# Substitutions in a nanobody against a DsrE family protein

The target is a DsrE family protein from Lactobacillaceae: METKILLHVDQLDRIGEMTSNLTNLLNYRANHPDDHLAVIVVLNGDAIMATLTPSFREQVATFLQAPDVAFHACHNSLNSHGINPNQLQSGVEVVEAGVVDLAIQQDRGFRYIKP

Starting nanobody, numbered sequentially along its chain: QVQLVESGGGLVQPGGSLRLSCAASGSTYGLYRMGWYRQAPGKQRELVAHISRQGNANYADSVKGRFTISRDNAKNTVYLQMNSLKPEDTAVYYCNEILFPNGNVALTNDRFNDSWGQGTQVTVSS

Structure prediction before any mutation:
Amino acid sequence: METKILLHVDQLDRIGEMTSNLTNLLNYRANHPDDHLAVIVVLNGDAIMATLTPSFREQVATFLQAPDVAFHACHNSLNSHGINPNQLQSGVEVVEAGVVDLAIQQDRGFRYIKP
Amino acid sequence: QVQLVESGGGLVQPGGSLRLSCAASGSTYGLYRMGWYRQAPGKQRELVAHISRQGNANYADSVKGRFTISRDNAKNTVYLQMNSLKPEDTAVYYCNEILFPNGNVALTNDRFNDSWGQGTQVTVSS
Repeated sequence: METKILLHVDQLDRIGEMTSNLTNLLNYRANHPDDHLAVIVVLNGDAIMATLTPSFREQVATFLQAPDVAFHACHNSLNSHGINPNQLQSGVEVVEAGVVDLAIQQDRGFRYIKP
Repeated sequence: QVQLVESGGGLVQPGGSLRLSCAASGSTYGLYRMGWYRQAPGKQRELVAHISRQGNANYADSVKGRFTISRDNAKNTVYLQMNSLKPEDTAVYYCNEILFPNGNVALTNDRFNDSWGQGTQVTVSS
């Protein structure tokens, strides 16, 4: 079975649930080796502020060791919060507009989940 | 729907140089990380280089130091400067989006990147 998941986080206090969901998805994949799983995490809104925290950076570095996990940060949200994209860790991809990215990934068959 | 057109290939002697271009058109919004792949006859397509929207570049060991990937976001164009070319660089070169920065080539190419251009032939021969 092939499953594509799109995790959308736009609130800072939902980062913990995002982490829990992603951990659970990776554990599920480990327990189901014949299943293919791919996850894209899209951050916008106030959740974008998490991208500068040491805890988030460490967690992202760990999750990105998986070959089928990606993190996207909305450029417009970064601008709204005065965050320069050059401050982000290299594993986080900057996308022009988070809501457009959500639409594009759903067109690719990524199933929308908001933690 | 995005359309990708590769160009700039040709016949070159060992030690020579070529510059490949990848022009994207159509639904180009959200072309984030872009990569160059190559496929020699009888071999699997392999990732050669990729670049983030911010300009962070990564290279396969076989081309590091010889190839340089770059992009012009305003033109929706990605480039591959290939220097010190060797016969083993002979292949059809393709560009495409890369969804997962640490992805396994088989997982990312076959399952998530199913739209390819015609590619551009690079031949390195004396």

All structures and effects on binding described here come from computed models of the complex, not from measurements.

1. Arg53Ser, in the binder's CDR2, gives a predicted gain over the starting design. Arginine forms a salt bridge with target Glu96, whereas serine hydrogen-bonds to target Glu93 and the backbone of Val94. A shorter side chain probably lets the loop sit closer to this strand, outweighing the lost charge pair. The variant becomes the reference, the best design so far, on which the next trial builds.

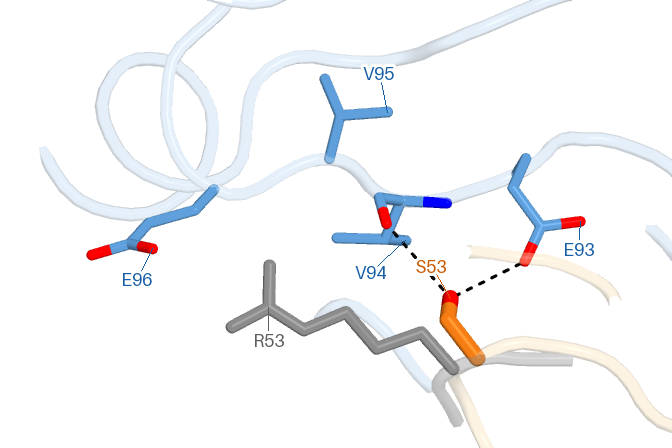
Arg53Ser beside target Glu93 to Glu96, with the old side chain gray, the new one orange and target residues blue. Throughout, dashed lines are the polar contacts of just the one model drawn; a bond that most other predictions lack is treated as absent in the text.

2. Tyr32Lys in CDR1 and Leu99Pro in CDR3 are together computed to be unfavorable, and are dropped. Tyr32 rests against target His72, Val95 and Asp101 and hydrogen-bonds to Asp101, while lysine only grazes Glu93 and Val94. Proline, like the leucine it replaces, makes little contact. The nanobody shifts, and its Tyr29 leaves target Val100 and Ile104. Either the missing ring or proline's constraint on the backbone could be responsible.

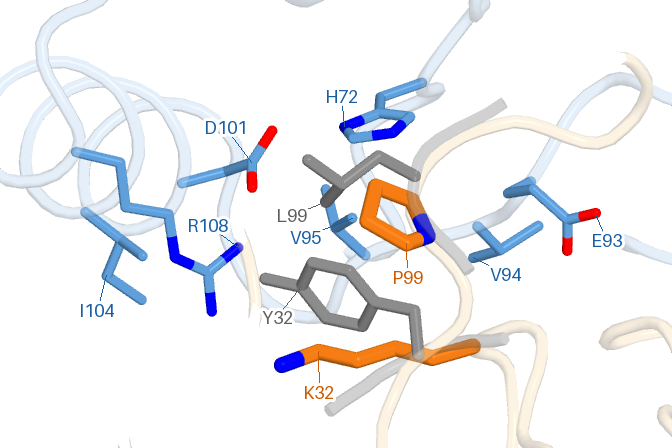
Tyr32Lys and Leu99Pro, with target residues including His72, Val95 and Asp101.

3. Ala57Thr, Asn102Ser and Phe112Leu leave the prediction about level, so the reference stands. Binder position 57 has no lasting contact in either form. At 102, hydrogen bonding moves from the backbone of target Leu64 and Gln65 to that of Ala66 and Val69, and Leu112 meets target Glu2, Lys4 and Ala38 more lightly than phenylalanine does. New polar links to target Asp68 may offset the contacts lost by binder Tyr29 and Ser53.

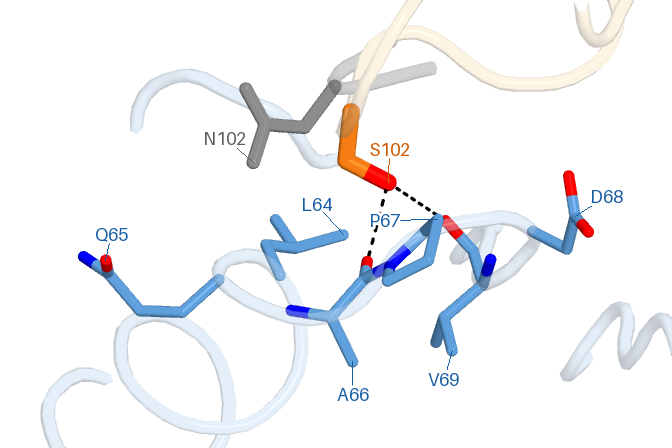
Asn102Ser next to the target segment from Leu64 to Val69.

4. Asn102Tyr makes no appreciable difference to predicted binding and is not kept. The tyrosine contacts target Gly91 and bonds to its backbone, replacing the asparagine's bonds to Leu64 and Gln65, and the pose shifts. Tolerance of so different a side chain suggests that this CDR3 position does not depend on a particular partner.

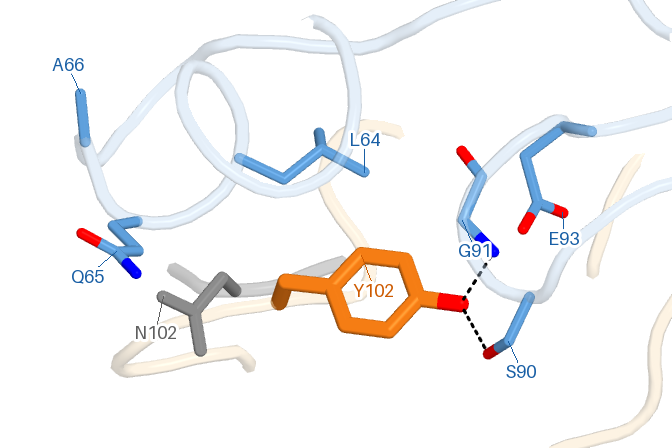
Asn102Tyr, with target Leu64, Gln65, Ser90 and Gly91 among the residues shown.

5. Phe100Glu brings a large predicted loss and is rejected. In the reference, this CDR3 phenylalanine lies against target Ala38, Ile40, Phe110 and the stretch from Pro67 to Ala70. With glutamate, the nanobody cannot be placed reliably, so there are no new contacts to interpret. The patch is mostly nonpolar and includes the acidic Asp68, which probably makes it a poor place to bury a negative charge.

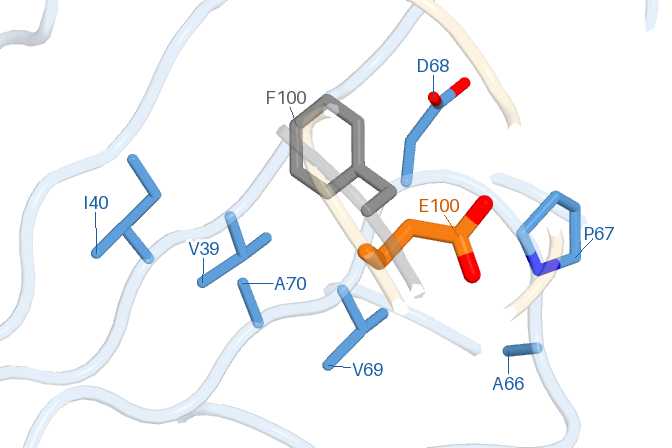
Phe100Glu and target residues including Ile40, Asp68, Val69 and Ala70.

6. Ser53Asn comes out about even in the prediction, and serine stays. Asparagine retains the hydrogen bond to the backbone of target Val94 but gives up those to Glu93, while binder Tyr32 gains contact with target Ile104. Another compact polar residue apparently serves as well here, without needing to bond to Glu93.

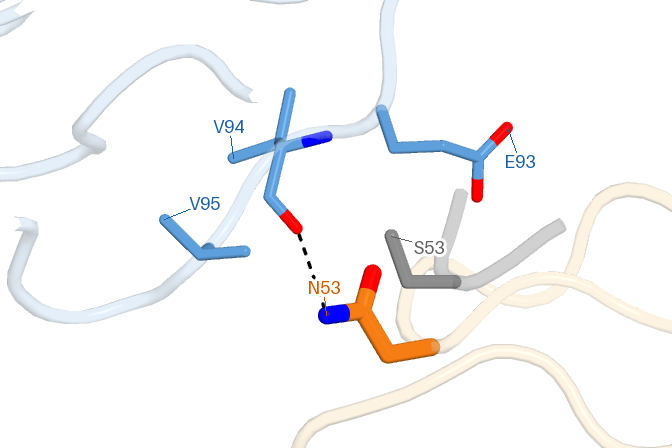
Ser53Asn alongside target Glu93, Val94 and Val95.

7. Phe100Asp comes out behind in the prediction and is discarded. Aspartate still touches target Pro67 and Asp68 and bonds to the latter's backbone, but it loses the ring's contacts with Ala38, Ile40, Val69, Ala70 and Phe110. It also puts its charge close to that of Asp68. Binder Leu99 now reaches target Ile40 and Asp68, seemingly too little to make up for the lost packing and likely repulsion.

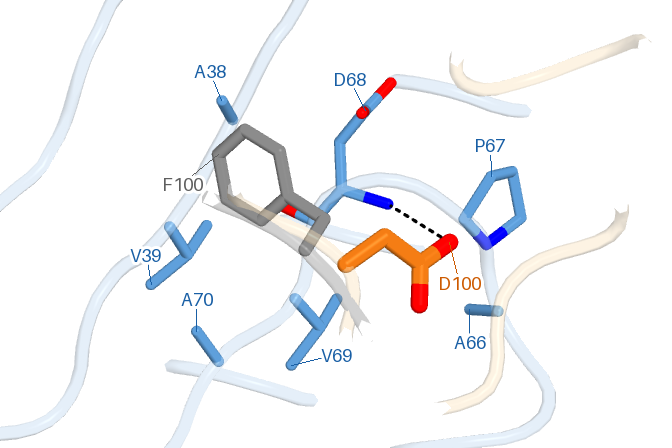
Phe100Asp, with target residues including Ala38, Pro67, Asp68 and Ala70.

8. Tyr32Glu, Leu99Met and Asn104Asp produce a predicted loss, and none is retained. Glu32 keeps contact with target Val95 but lacks tyrosine's interactions with His72 and Asp101. Met99 fits against target Arg108 and Phe110, making more contact than leucine, while binder residue 104 only brushes target Pro67 before and after. Losing the tyrosine is a plausible cause, though the combined substitutions cannot establish that.

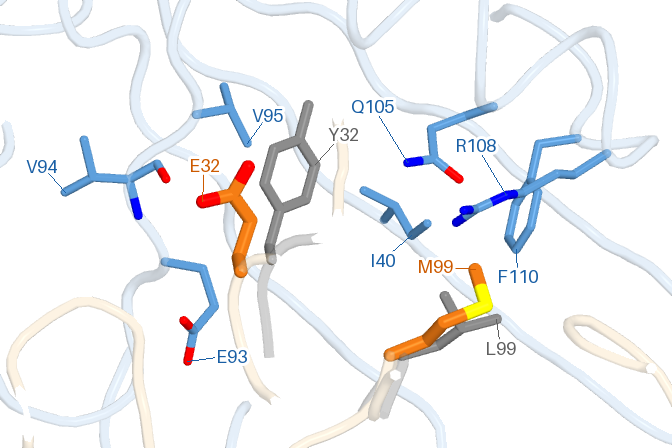
Tyr32Glu and Leu99Met, with target residues including Val95, Arg108 and Phe110.

9. Tyr29Phe, Tyr32Phe and Phe100Trp are computed to be strongly unfavorable, leaving the reference in place. No trustworthy arrangement of the complex emerges. In the reference, binder Tyr29 hydrogen-bonds to the backbone of target Ala97, and Tyr32 to target Asp101. Phenylalanine has no hydroxyl for such bonds, and tryptophan may be too bulky for the Phe100 site. Whichever matters most, keeping residues aromatic does not guarantee a similar fit.

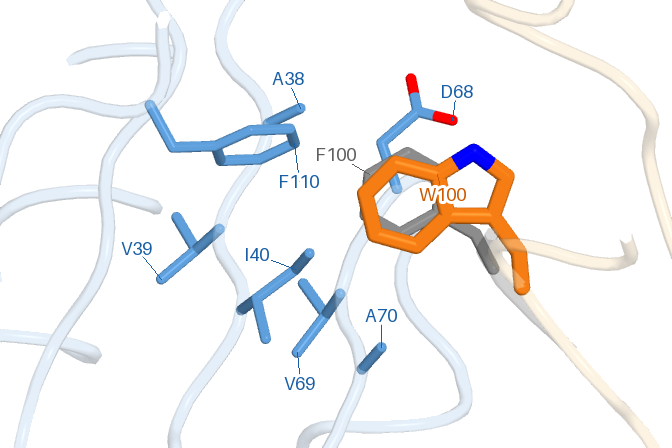
Phe100Trp, with target Ala38, Ile40, Ala70 and Phe110 among its surroundings.

10. Thr28Ile, Asn102Ser and Phe112Leu come out ahead in the prediction, and all three enter the reference. Neither threonine nor isoleucine at 28 holds a steady contact, Ser102 lets go of target Leu64 and Gln65, and Leu112 keeps only target Glu2. Elsewhere, binder Asn109 gains a hydrogen bond and Arg111 a salt bridge to target Asp68. Binder Gln54 reaches target Pro85, while Ser53 loses its bonds to target Glu93. The benefit may be indirect, but trial 3 shares two substitutions and that salt bridge without a gain, so the contacts do not fully explain it.

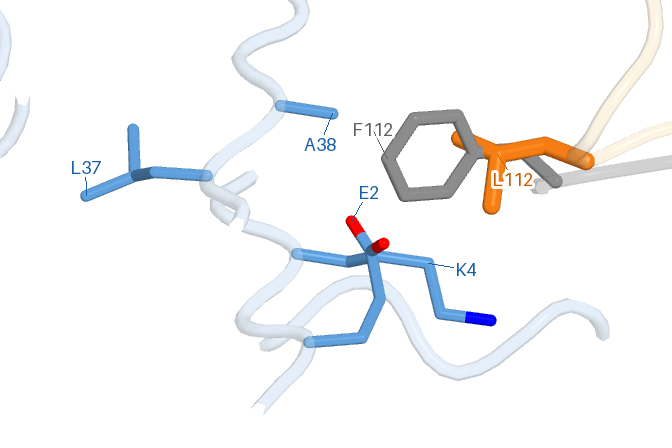
Phe112Leu near target Glu2, Lys4, Leu37 and Ala38.

11. Gly103Pro and Val105Phe, both in CDR3, are computed to be favorable and are carried forward. Pro103 just grazes target Ser90, where glycine has no stable contact, and residue 105 has no regular partner in either form. Binder Tyr32 adds a hydrogen bond to target Gln105. Exchanging flexible glycine for proline may steady the loop in a useful shape, although its effect cannot be separated from that of the phenylalanine.

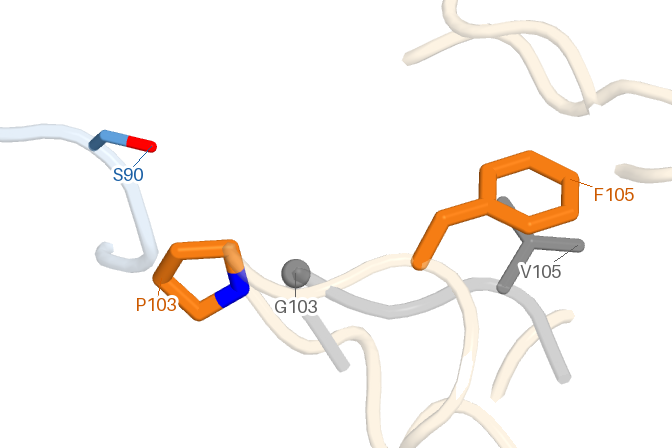
Gly103Pro and Val105Phe, shown with target Ser90.

12. Tyr32Asp with Leu112Tyr falls far behind in the prediction, and the pair is set aside. Tyr32 lies against target Val95, Asp101 and Ile104 and bonds to Asp101 and Gln105. Aspartate gives this up and brings a like charge near Asp101. Tyr112 makes fuller contact than leucine, including a hydrogen bond to target Asp68, but binder Arg111 loses its salt bridges to target Glu2 and Asp68. Both sites may therefore contribute to the loss.

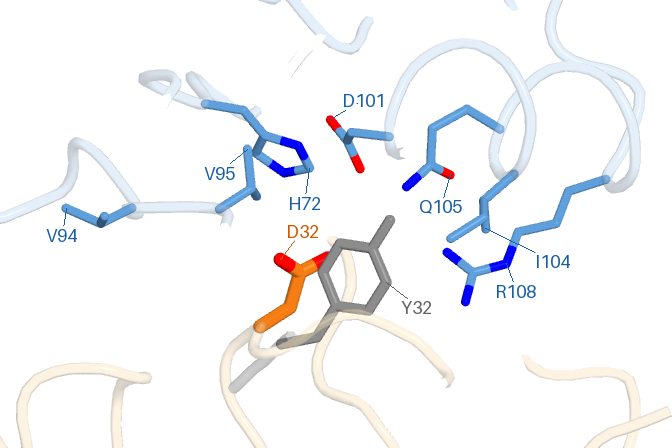
Tyr32Asp, with target residues including Val95, Asp101, Ile104 and Gln105.

13. Combining Tyr32Thr, Leu99Val and Asn109Ile results in a large predicted loss, so the reference is unchanged. Thr32 touches target His72 and Glu93 in place of tyrosine's partners around Asp101. Val99, like leucine, makes only light contact, and Ile109 loses asparagine's hydrogen bond to target Asp68. Binder Ser53 regains its bonds to target Glu93, which apparently cannot compensate for the interactions removed from CDR1 and CDR3.

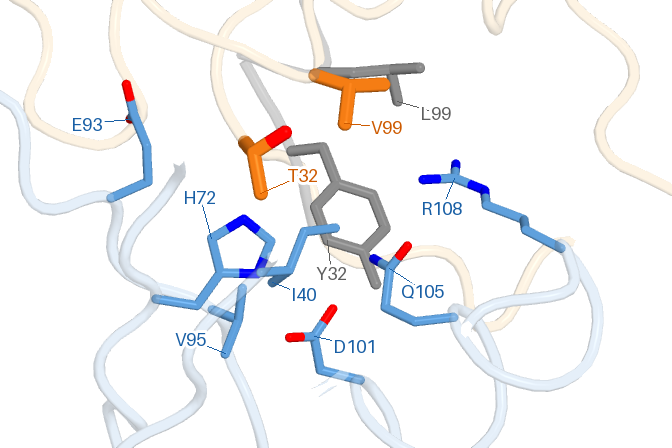
Tyr32Thr and Leu99Val, with target residues including Ile40, His72, Glu93 and Asp101.

14. Arg33Asn, in CDR1, is computed to be unfavorable, and arginine is kept. Arginine lies along target Glu93 and forms a salt bridge with it, whereas the shorter, neutral asparagine offers only a hydrogen bond. Binder Ser53 again bonds to Glu93, but Ile28 and Tyr32 lose target Ile104, and Tyr32 also loses its bond to Gln105. The charge pair seems to help position the rest of CDR1.

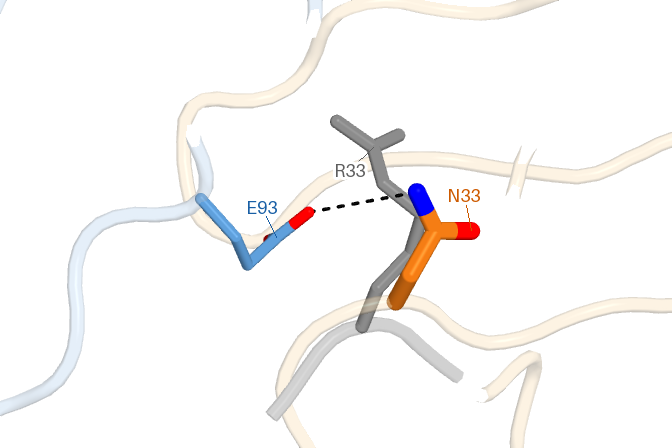
Arg33Asn beside target Glu93.

15. Ile28Thr and Ala106Ser are essentially neutral in the prediction and are not adopted. Threonine contacts target Ile104 as isoleucine now does, and binder residue 106 has no persistent contact either way. Since this restores the starting residue at 28 with no evident cost, it cautions against crediting isoleucine alone for the gain in trial 10.

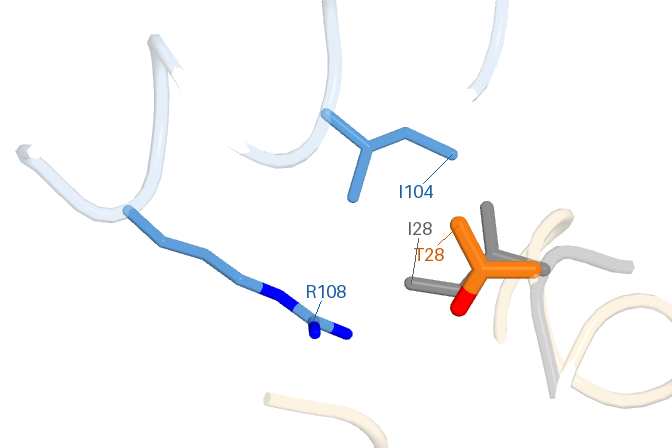
Ile28Thr with target Ile104 and Arg108.

16. Leu99Val alone yields a predicted loss, so leucine remains. Leucine lightly touches target Ala70 and Arg108, and valine just as lightly touches Ile40 and Ala70. These small differences hardly explain the result. Valine branches closer to the backbone and might alter how the loop presents the neighboring Phe100.

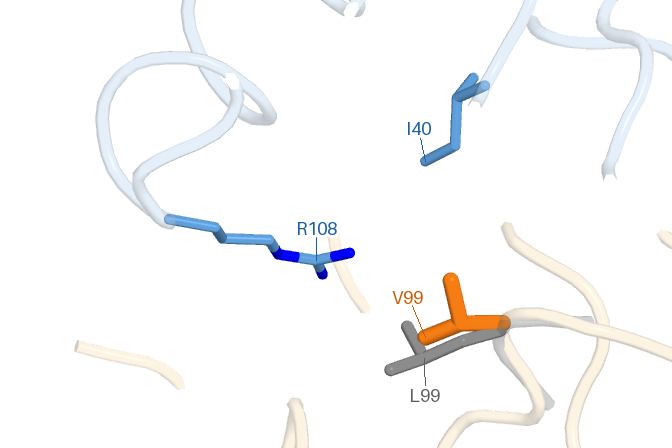
Leu99Val with target Ile40 and Arg108.

17. Ser53Thr and Leu112Phe come out behind in the prediction, and neither is carried forward. Threonine preserves serine's bond to the backbone of target Val94. Where leucine makes only glancing contact, phenylalanine presses against target Glu2, Lys4, His36, Ala38 and Asp68, and binder Arg111 also gains His36. The contacts do not account for the loss, a reminder that touching more of the target need not improve predicted binding.

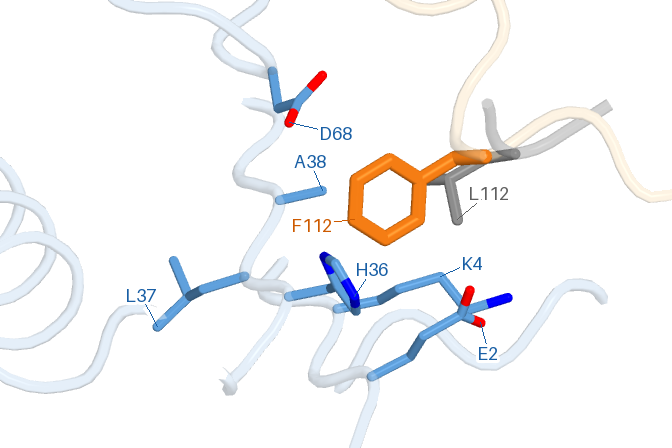
Leu112Phe, with target residues including Glu2, Lys4, His36 and Asp68.

18. Leu31Pro, Ser53Val and Gln54Thr give about the same predicted binding as the reference, which is retained. Pro31 has less contact with target Glu96 than leucine does, and binder Ile28 loses target Ile104. Val53 gives up the hydrogen bond to target Val94, while Thr54 rests against Val94 as glutamine does. That bond thus appears dispensable in this combination, and modest size may matter more at 53 than polarity.

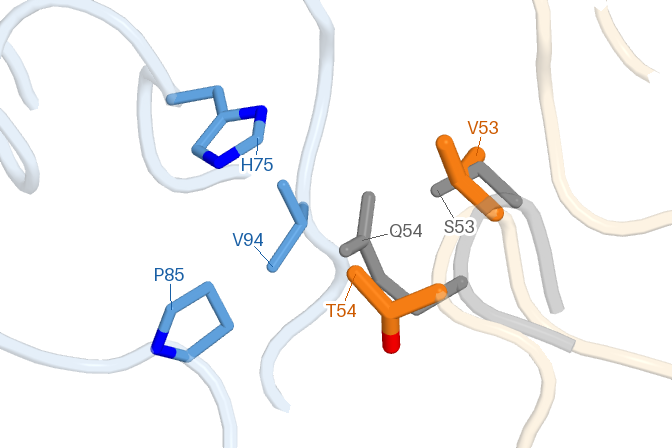
Gln54Thr and Ser53Val with target His75, Pro85 and Val94.

The best design overall is the reference established in trial 11. It carries Thr28Ile, Arg53Ser, Asn102Ser, Gly103Pro, Val105Phe and Phe112Leu, and shows a large predicted gain over the start, with a confidently modelled interface.

Final nanobody: QVQLVESGGGLVQPGGSLRLSCAASGSIYGLYRMGWYRQAPGKQRELVAHISSQGNANYADSVKGRFTISRDNAKNTVYLQMNSLKPEDTAVYYCNEILFPSPNFALTNDRLNDSWGQGTQVTVSS

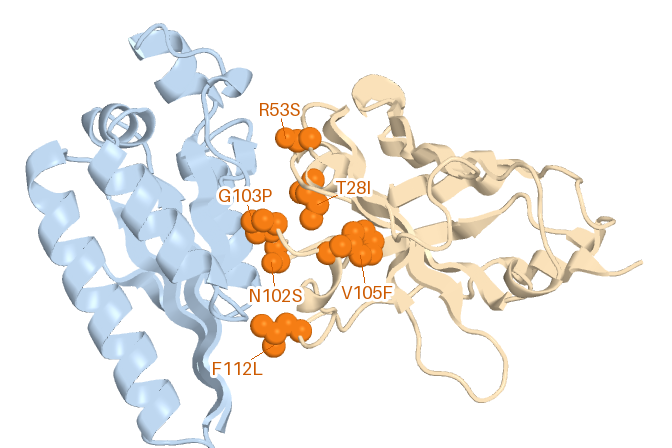
The final complex, with the target pale blue, the binder pale orange and side chains that differ from the start as orange spheres.

Against this target, the predictions favor two aromatic anchors supported by charge pairs. Binder Phe100 covers the mostly nonpolar patch around target Ala38, Ile40, Val69, Ala70 and Phe110. Binder Tyr32 combines packing against target Val95 and Ile104 with hydrogen bonds to Asp101 and Gln105. Every variant replacing it falls behind, though each also carries other substitutions. Binder Arg33 pairs with target Glu93 and is preferred to asparagine. The models also link binder Glu97 to target Arg108, Arg111 to target Glu2 and Asp68, and Asn109 to target Asp68, although no trial tests these individually.

Around the anchors, the predictions favor a compact residue at binder position 53 over arginine, and leucine over valine at 99. Pro103 with Phe105 is favored as a pair, and Ile28, Ser102 and Leu112 as a group, though positions 28 and 102 tolerate alternatives. The predictions argue against acidic residues at 100 or 32, against removing the positive charge at 33 and, less certainly, against enlarging Phe100 or exchanging Leu112 for an aromatic residue.